The target is a zinc ribbon domain-containing protein from Gorillibacterium. Its binding site combines loops near the start of the chain with two helical stretches and the asparagine-rich loop between them.

Target sequence: MMTSEMTICQSCAMPLTTPETFGTNADGSKNEEYCTYCMQDGIFLDDCSMEKQIEDCIPHVSNNNPYPDAGAARTAMHEIFPKLKRWSKER

Starting binder, a 90-residue minibinder: MKKKLKKALLKILIKLDDRIAKTSSDPPSDSMSLAMMFLDIFFSKTKEERLEKIAEFIKNIEKFKESDKEHYEIMLDFLKSAKEIVEKSN

The predicted pose of the binder on its target:
Amino acid sequence: MMTSEMTICQSCAMPLTTPETFGTNADGSKNEEYCTYCMQDGIFLDDCSMEKQIEDCIPHVSNNNPYPDAGAARTAMHEIFPKLKRWSKER
Amino acid sequence: MKKKLKKALLKILIKLDDRIAKTSSDPPSDSMSLAMMFLDIFFSKTKEERLEKIAEFIKNIEKFKESDKEHYEIMLDFLKSAKEIVEKSN
Repeated sequence: MMTSEMTICQSCAMPLTTPETFGTNADGSKNEEYCTYCMQDGIFLDDCSMEKQIEDCIPHVSNNNPYPDAGAARTAMHEIFPKLKRWSKER
Repeated sequence: MKKKLKKALLKILIKLDDRIAKTSSDPPSDSMSLAMMFLDIFFSKTKEERLEKIAEFIKNIEKFKESDKEHYEIMLDFLKSAKEIVEKSN
């Protein structure tokens, strides 16, 4: 059974539901805020803008999965991604 | 703050993401698709907007009914459960 606590990757929205989906910190431990596709060894694999992250994610959710096209996916992500930790605050 | 709505939707997401991991040919894409539906519904401003988005998603995923029945059923299970939760929310 998966753990009862679940989070969403704070960079790309991927669900963090199993140890295999968690990213890794610099010391090799699991990162519970970012997924394996976004963070390894405490480093973002793509040091990019929110806009580039959105463009990279669009193909995964276009073609009615669930957005009808890239434009609809882009609009939704521009509303949602600013609410994720990586994109929501100036450091 | 909609803590009860978030928790209820997340419980469904967790269960169905487990099915994606066991059945999908492209688990990262399908997991992100499920999560985007959750986030889009949760961050909507009104109950009416949430229900409209759920209906639109149900229409959009119908293309998978013939081409990827397992994926269609997972997405539909989420959306039907989400609809019930949203209908009961205040």

Binder helix 2 supplies most of the starting interface, reaching target P15, H60, N65, Y67 and I80. Helix 1 meets target M6 and T17, while helices 3 and 4 meet the loop around target N65. All structures and binding effects described here are computed predictions, not measurements.

Each trial alters the template, meaning the best design so far. Changes carry forward only when they improve on it.

Trial 1. What effect does L10I+K63H have on how well the binder recognises the target?

Result: Predicted recognition is essentially the same. On helix 1, I10 rests against target T7, where leucine only grazed target M6. On helix 3, H63 trades a hydrogen bond to target N63 for one to the backbone of N64. These exchanges bring no evident net benefit.

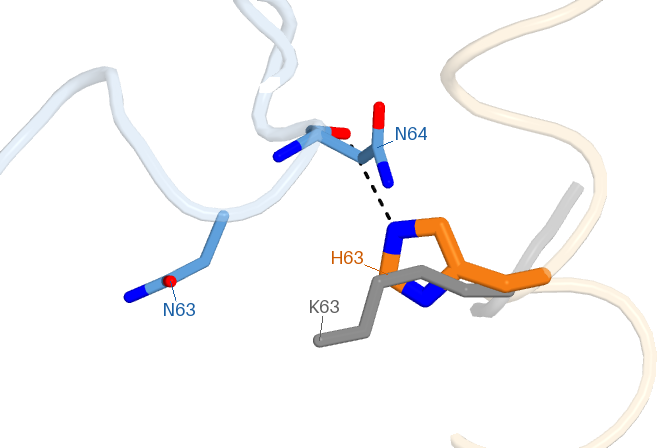
K63H beside target N63 and N64, with the old side chain gray, the new one orange and target residues blue. Each close-up shows one of several predicted models, with close polar atoms joined by dashes; the text follows the consensus of the predictions, so the two can differ.

Trial 2. If we swap in D18N+H71L, does the binder hold onto the target any differently?

Result: Yes, its predicted hold weakens. Binder position 18 has no lasting target contact with either residue. On helix 4, leucine cannot make the hydrogen bond that H71 offers target N65. That loss is a plausible cause, though the changes are not tested separately.

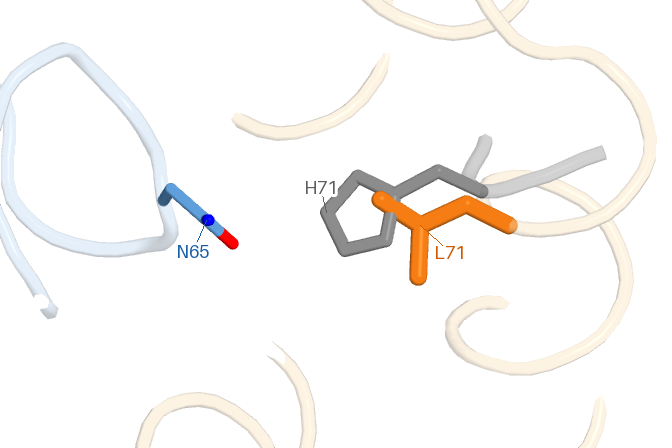
H71L beside target N65.

Trial 3. Will the target be bound less tightly after I14M+M32L?

Result: No, about equally tightly in the prediction. Binder position 14 still touches target M6. On helix 2, L32 keeps methionine's contacts with target C57, H60 and V61 and adds target A13 and M14, while binder D30 loses its hydrogen bond to target N65. Wider contact need not mean a better design.

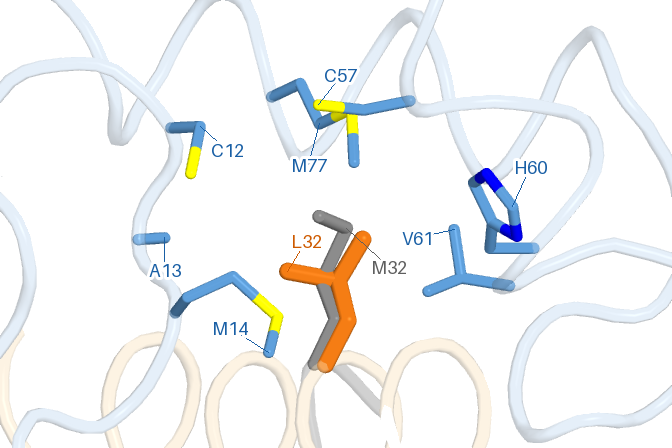
M32L among target A13, M14, C57, H60 and V61.

Trial 4. Relative to the template, is the L10N variant a tighter or a looser binder?

Result: Tighter, as modelled, and L10N enters the template. Leucine only brushed target M6, whereas asparagine hydrogen-bonds to both the backbone and side chain of target T7. An amide can donate and accept hydrogen bonds, which probably suits this loop better than the nonpolar leucine or isoleucine. Binder K6 and F38 also gain contact with target M6.

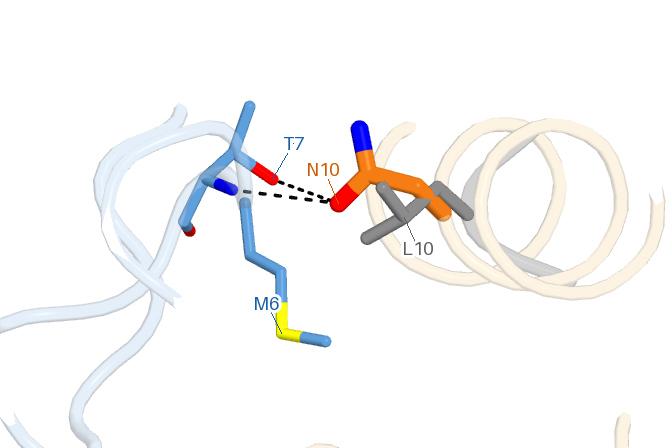
L10N beside target M6 and T7.

Trial 5. How does F43Q affect recognition of the target?

Result: Predicted recognition suffers. On helix 2, F43 lies against target T3 and K83; glutamine touches I80 and K83 instead. Binder L39 and F42 lose target M6, and N10 loses its bond to the target T7 backbone. The aromatic ring may help steady the target's N-terminal segment.

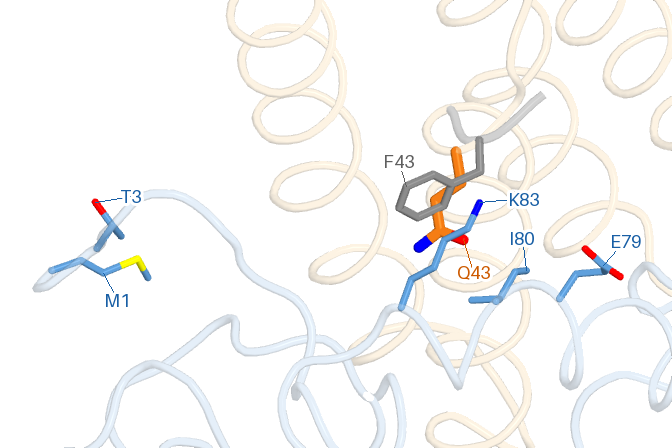
F43Q near target T3, I80 and K83.

Trial 6. With D30V+F64L swapped in, does the binder hold on any differently?

Result: Yes, it is predicted to hold far less well. Valine removes binder D30's hydrogen bond to target N65, and L64 on helix 3 keeps contact with target N65 but loses N64. Binder N10 also loses its bonds to target T7. Weakening both loop attachments may explain the drop, but neither change can be singled out.

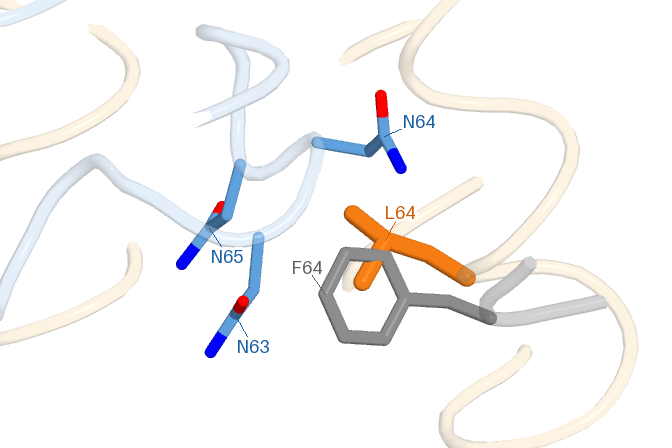
F64L beside target N63, N64 and N65.

Trial 7. Will the target be bound less tightly after D40Y?

Result: Yes, less tightly, by prediction. On helix 2, D40 hydrogen-bonds to target Y67. Tyrosine lies against target Y67, A76 and I80 but gives up that bond, and binder S29 loses target H60. A new bond from the binder M36 backbone to target Y67 apparently does not compensate.

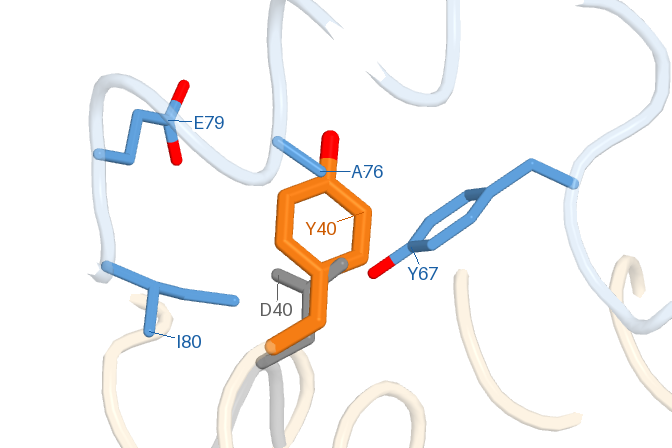
D40Y near target Y67, A76 and I80.

Trial 8. Compared with the template, does S33Y make a tighter or a looser binder?

Result: Far looser, as computed. The small S33 on helix 2 hydrogen-bonds to the backbone and side chain of target N65. Tyrosine bonds instead along the target backbone from H60 to N64, while binder S29 and D30 lose their bonds to the target H60 and N65 side chains. Its bulk probably disrupts a closely fitted polar network.

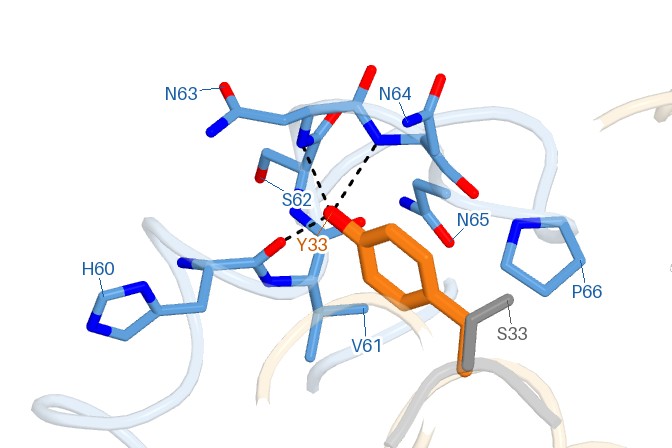
S33Y beside the target stretch from H60 to P66.

Trial 9. What does M32Y do to recognition of the target?

Result: Recognition is predicted to suffer. Tyrosine hydrogen-bonds to the target C12 backbone and reaches A13 and P15, but loses methionine's contact with target C57. Binder N10 also loses its bonds to target T7. A rigid, polar-tipped ring may fit this largely nonpolar patch less well than an aliphatic chain.

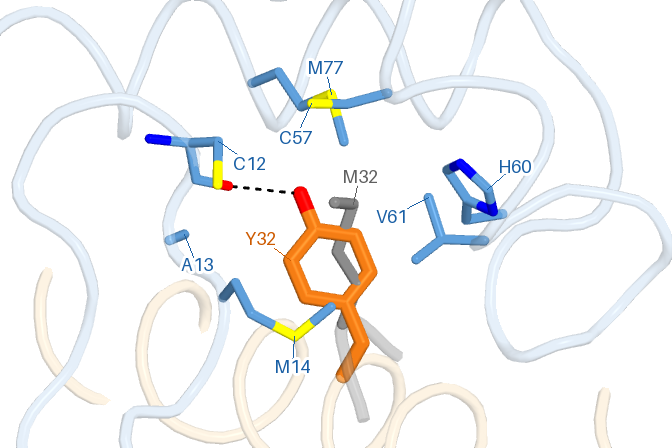
M32Y among target C12, A13, M14, C57, H60 and V61.

Trial 10. If we swap in D17E, does the binder's hold change?

Result: Yes, the modelled hold weakens. On helix 1, glutamate still touches target P15 and T17 but lacks aspartate's hydrogen bond to T17, and binder N10 loses its bond to the target T7 backbone. With charge unchanged, the extra length is the likely problem.

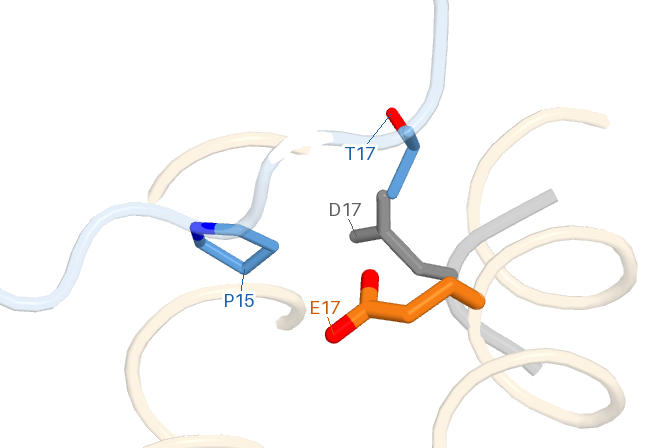
D17E beside target P15 and T17.

Trial 11. Will the target be bound less tightly after N10D+L13I?

Result: Yes, weaker binding is expected. Binder D10 loses the hydrogen bonds to target T7 and only skims E5 and M6, while binder I13 loses leucine's contact with target I8. Aspartate lacks the amide's donor group and may be repelled by target E5, though either change could be responsible.

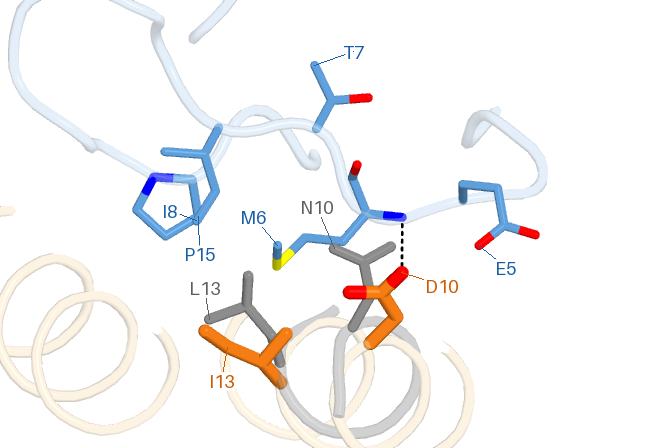
N10D+L13I near target E5, M6, T7 and I8.

Trial 12. Relative to the template, is the L39F variant tighter or looser?

Result: Much looser in the prediction. On helix 2, L39 touches target M6, I8 and I80. Phenylalanine exchanges M6 for target A13; binder F42 also loses target M6, and binder D40 loses target I80. The larger ring seems to unsettle the packing around it.

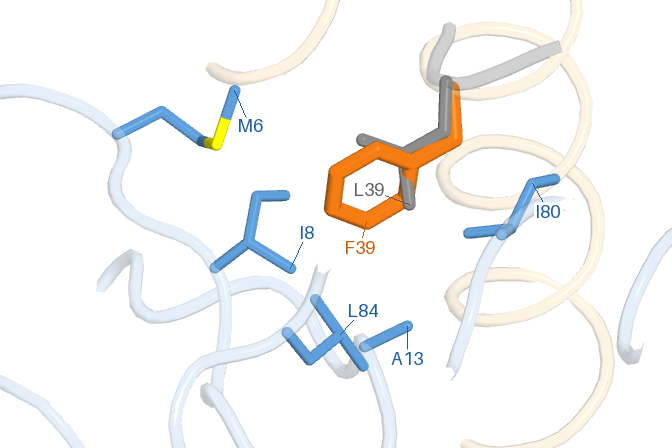
L39F among target M6, I8, A13 and I80.

Trial 13. What effect does P28V have on recognition of the target?

Result: Predicted recognition improves, and P28V joins L10N in the template. Near the start of helix 2, proline scarcely reaches target M14, whereas valine settles against it. Other contacts stay as they were, so better nonpolar packing is the likely reason.

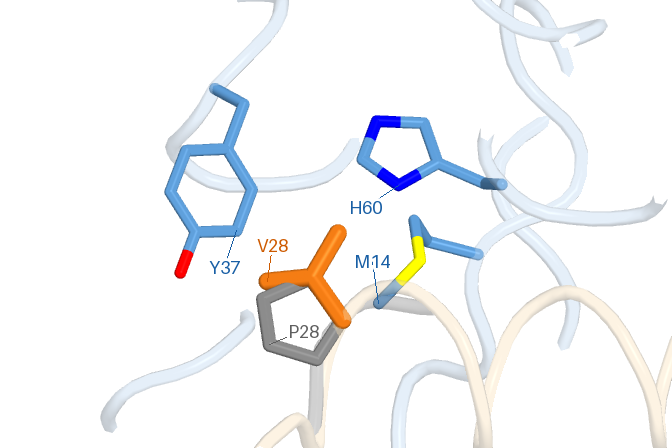
P28V near target M14, Y37 and H60.

Trial 14. With D17I swapped in, does the binder hold onto the target any differently?

Result: Yes, it is expected to hold less well. Isoleucine keeps contact with target P15 and T17 but cannot make the hydrogen bond to T17, and binder N10 again loses its bond to the target T7 backbone. Together with D17E, this suggests the position needs both polarity and short reach.

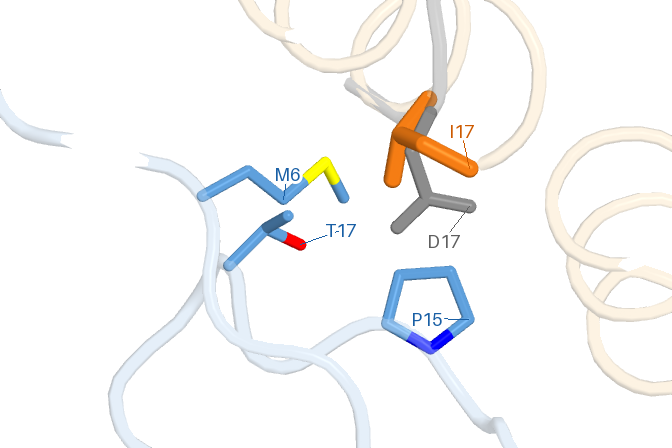
D17I near target M6, P15 and T17.

Trial 15. Will the target be bound less tightly after I61T?

Result: No, predicted affinity is about equal, so the template stands. On helix 3, both isoleucine and threonine merely graze target N64, which probably explains the tolerance.

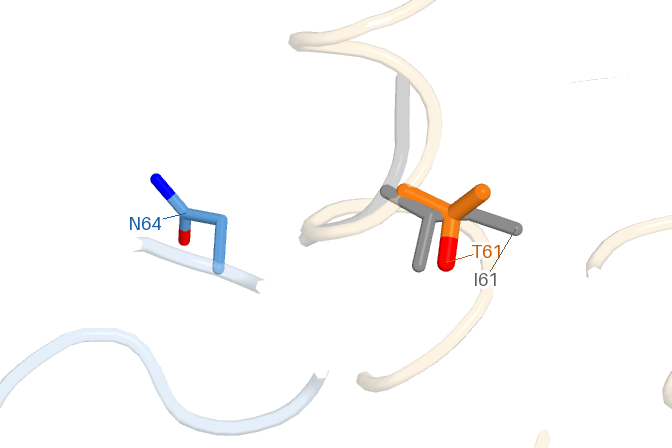
I61T beside target N64.

Trial 16. Relative to the template, is D18K+M32L a tighter or a looser binder?

Result: Tighter, as predicted, and both changes enter the template. On helix 1, the long K18 side chain reaches target T17, where aspartate made no steady contact. Binder L32 adds target A13 to methionine's contacts, although binder D30 loses its bond to target N65. M32L brought no gain alongside I14M, which hints that lysine contributes, but neither change is tested alone.

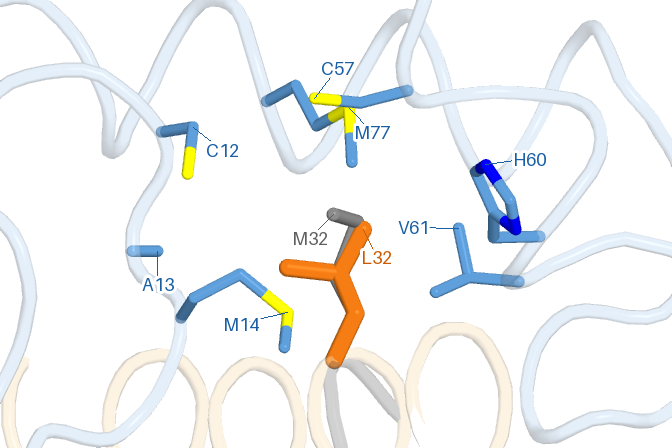
M32L among target A13, M14, C57, H60 and V61.

Trial 17. How does A35I affect how well the binder recognises the target?

Result: Predicted recognition suffers greatly. On helix 2, A35 sits against target P15. Isoleucine also reaches target I8 and A13, but binder K6 loses its bonds to the target M2 and S4 backbone, and binder N10 loses contact with target M6. The added bulk may wedge the target's N-terminal segment away from helix 1.

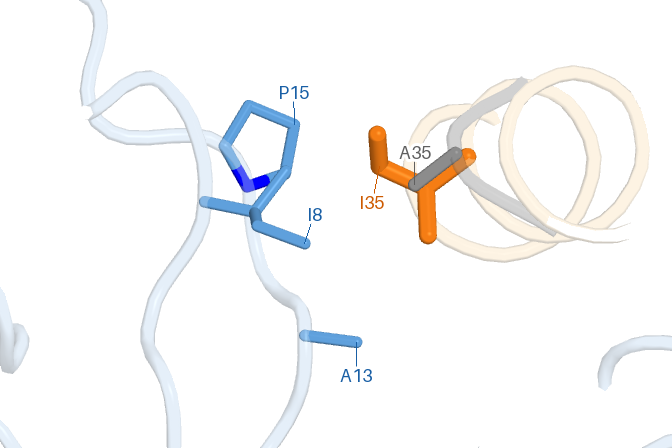
A35I among target I8, A13 and P15.

The best design overall carries L10N+D18K+P28V+M32L. It is predicted to bind far better than the starting design, and its interface is modelled with confidence.

Final sequence: MKKKLKKALNKILIKLDKRIAKTSSDPVSDSLSLAMMFLDIFFSKTKEERLEKIAEFIKNIEKFKESDKEHYEIMLDFLKSAKEIVEKSN

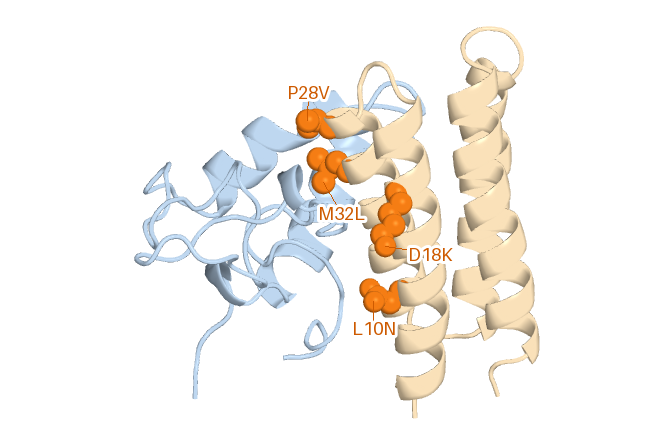
The whole final complex, with the target pale blue, the binder pale orange and side chains that differ from the start as orange spheres.

For this target, the predictions favor a binder whose helix 2 carries closely sized nonpolar side chains: valine at 28 against target M14, leucine or methionine at 32 against C57 and V61, alanine at 35 against P15, leucine at 39 between I8 and I80, and phenylalanine at 43 beside K83.

Around that core, they favor short polar residues that hydrogen-bond to the target's loops: binder N10 to target T7, D17 to T17, S33 to N65 and D40 to Y67. Paired changes give less direct support for binder K18, F64 and H71, while position 61 tolerates threonine.

The predictions disfavor extra bulk at binder positions 33, 35 and 39 especially, along with the D30V+F64L pair. They also argue against tyrosine at 32 or 40, glutamine at 43, and replacements that give up the hydrogen bonds at 10 or 17. A larger side chain can touch more of the target and still cost its neighbours their fit.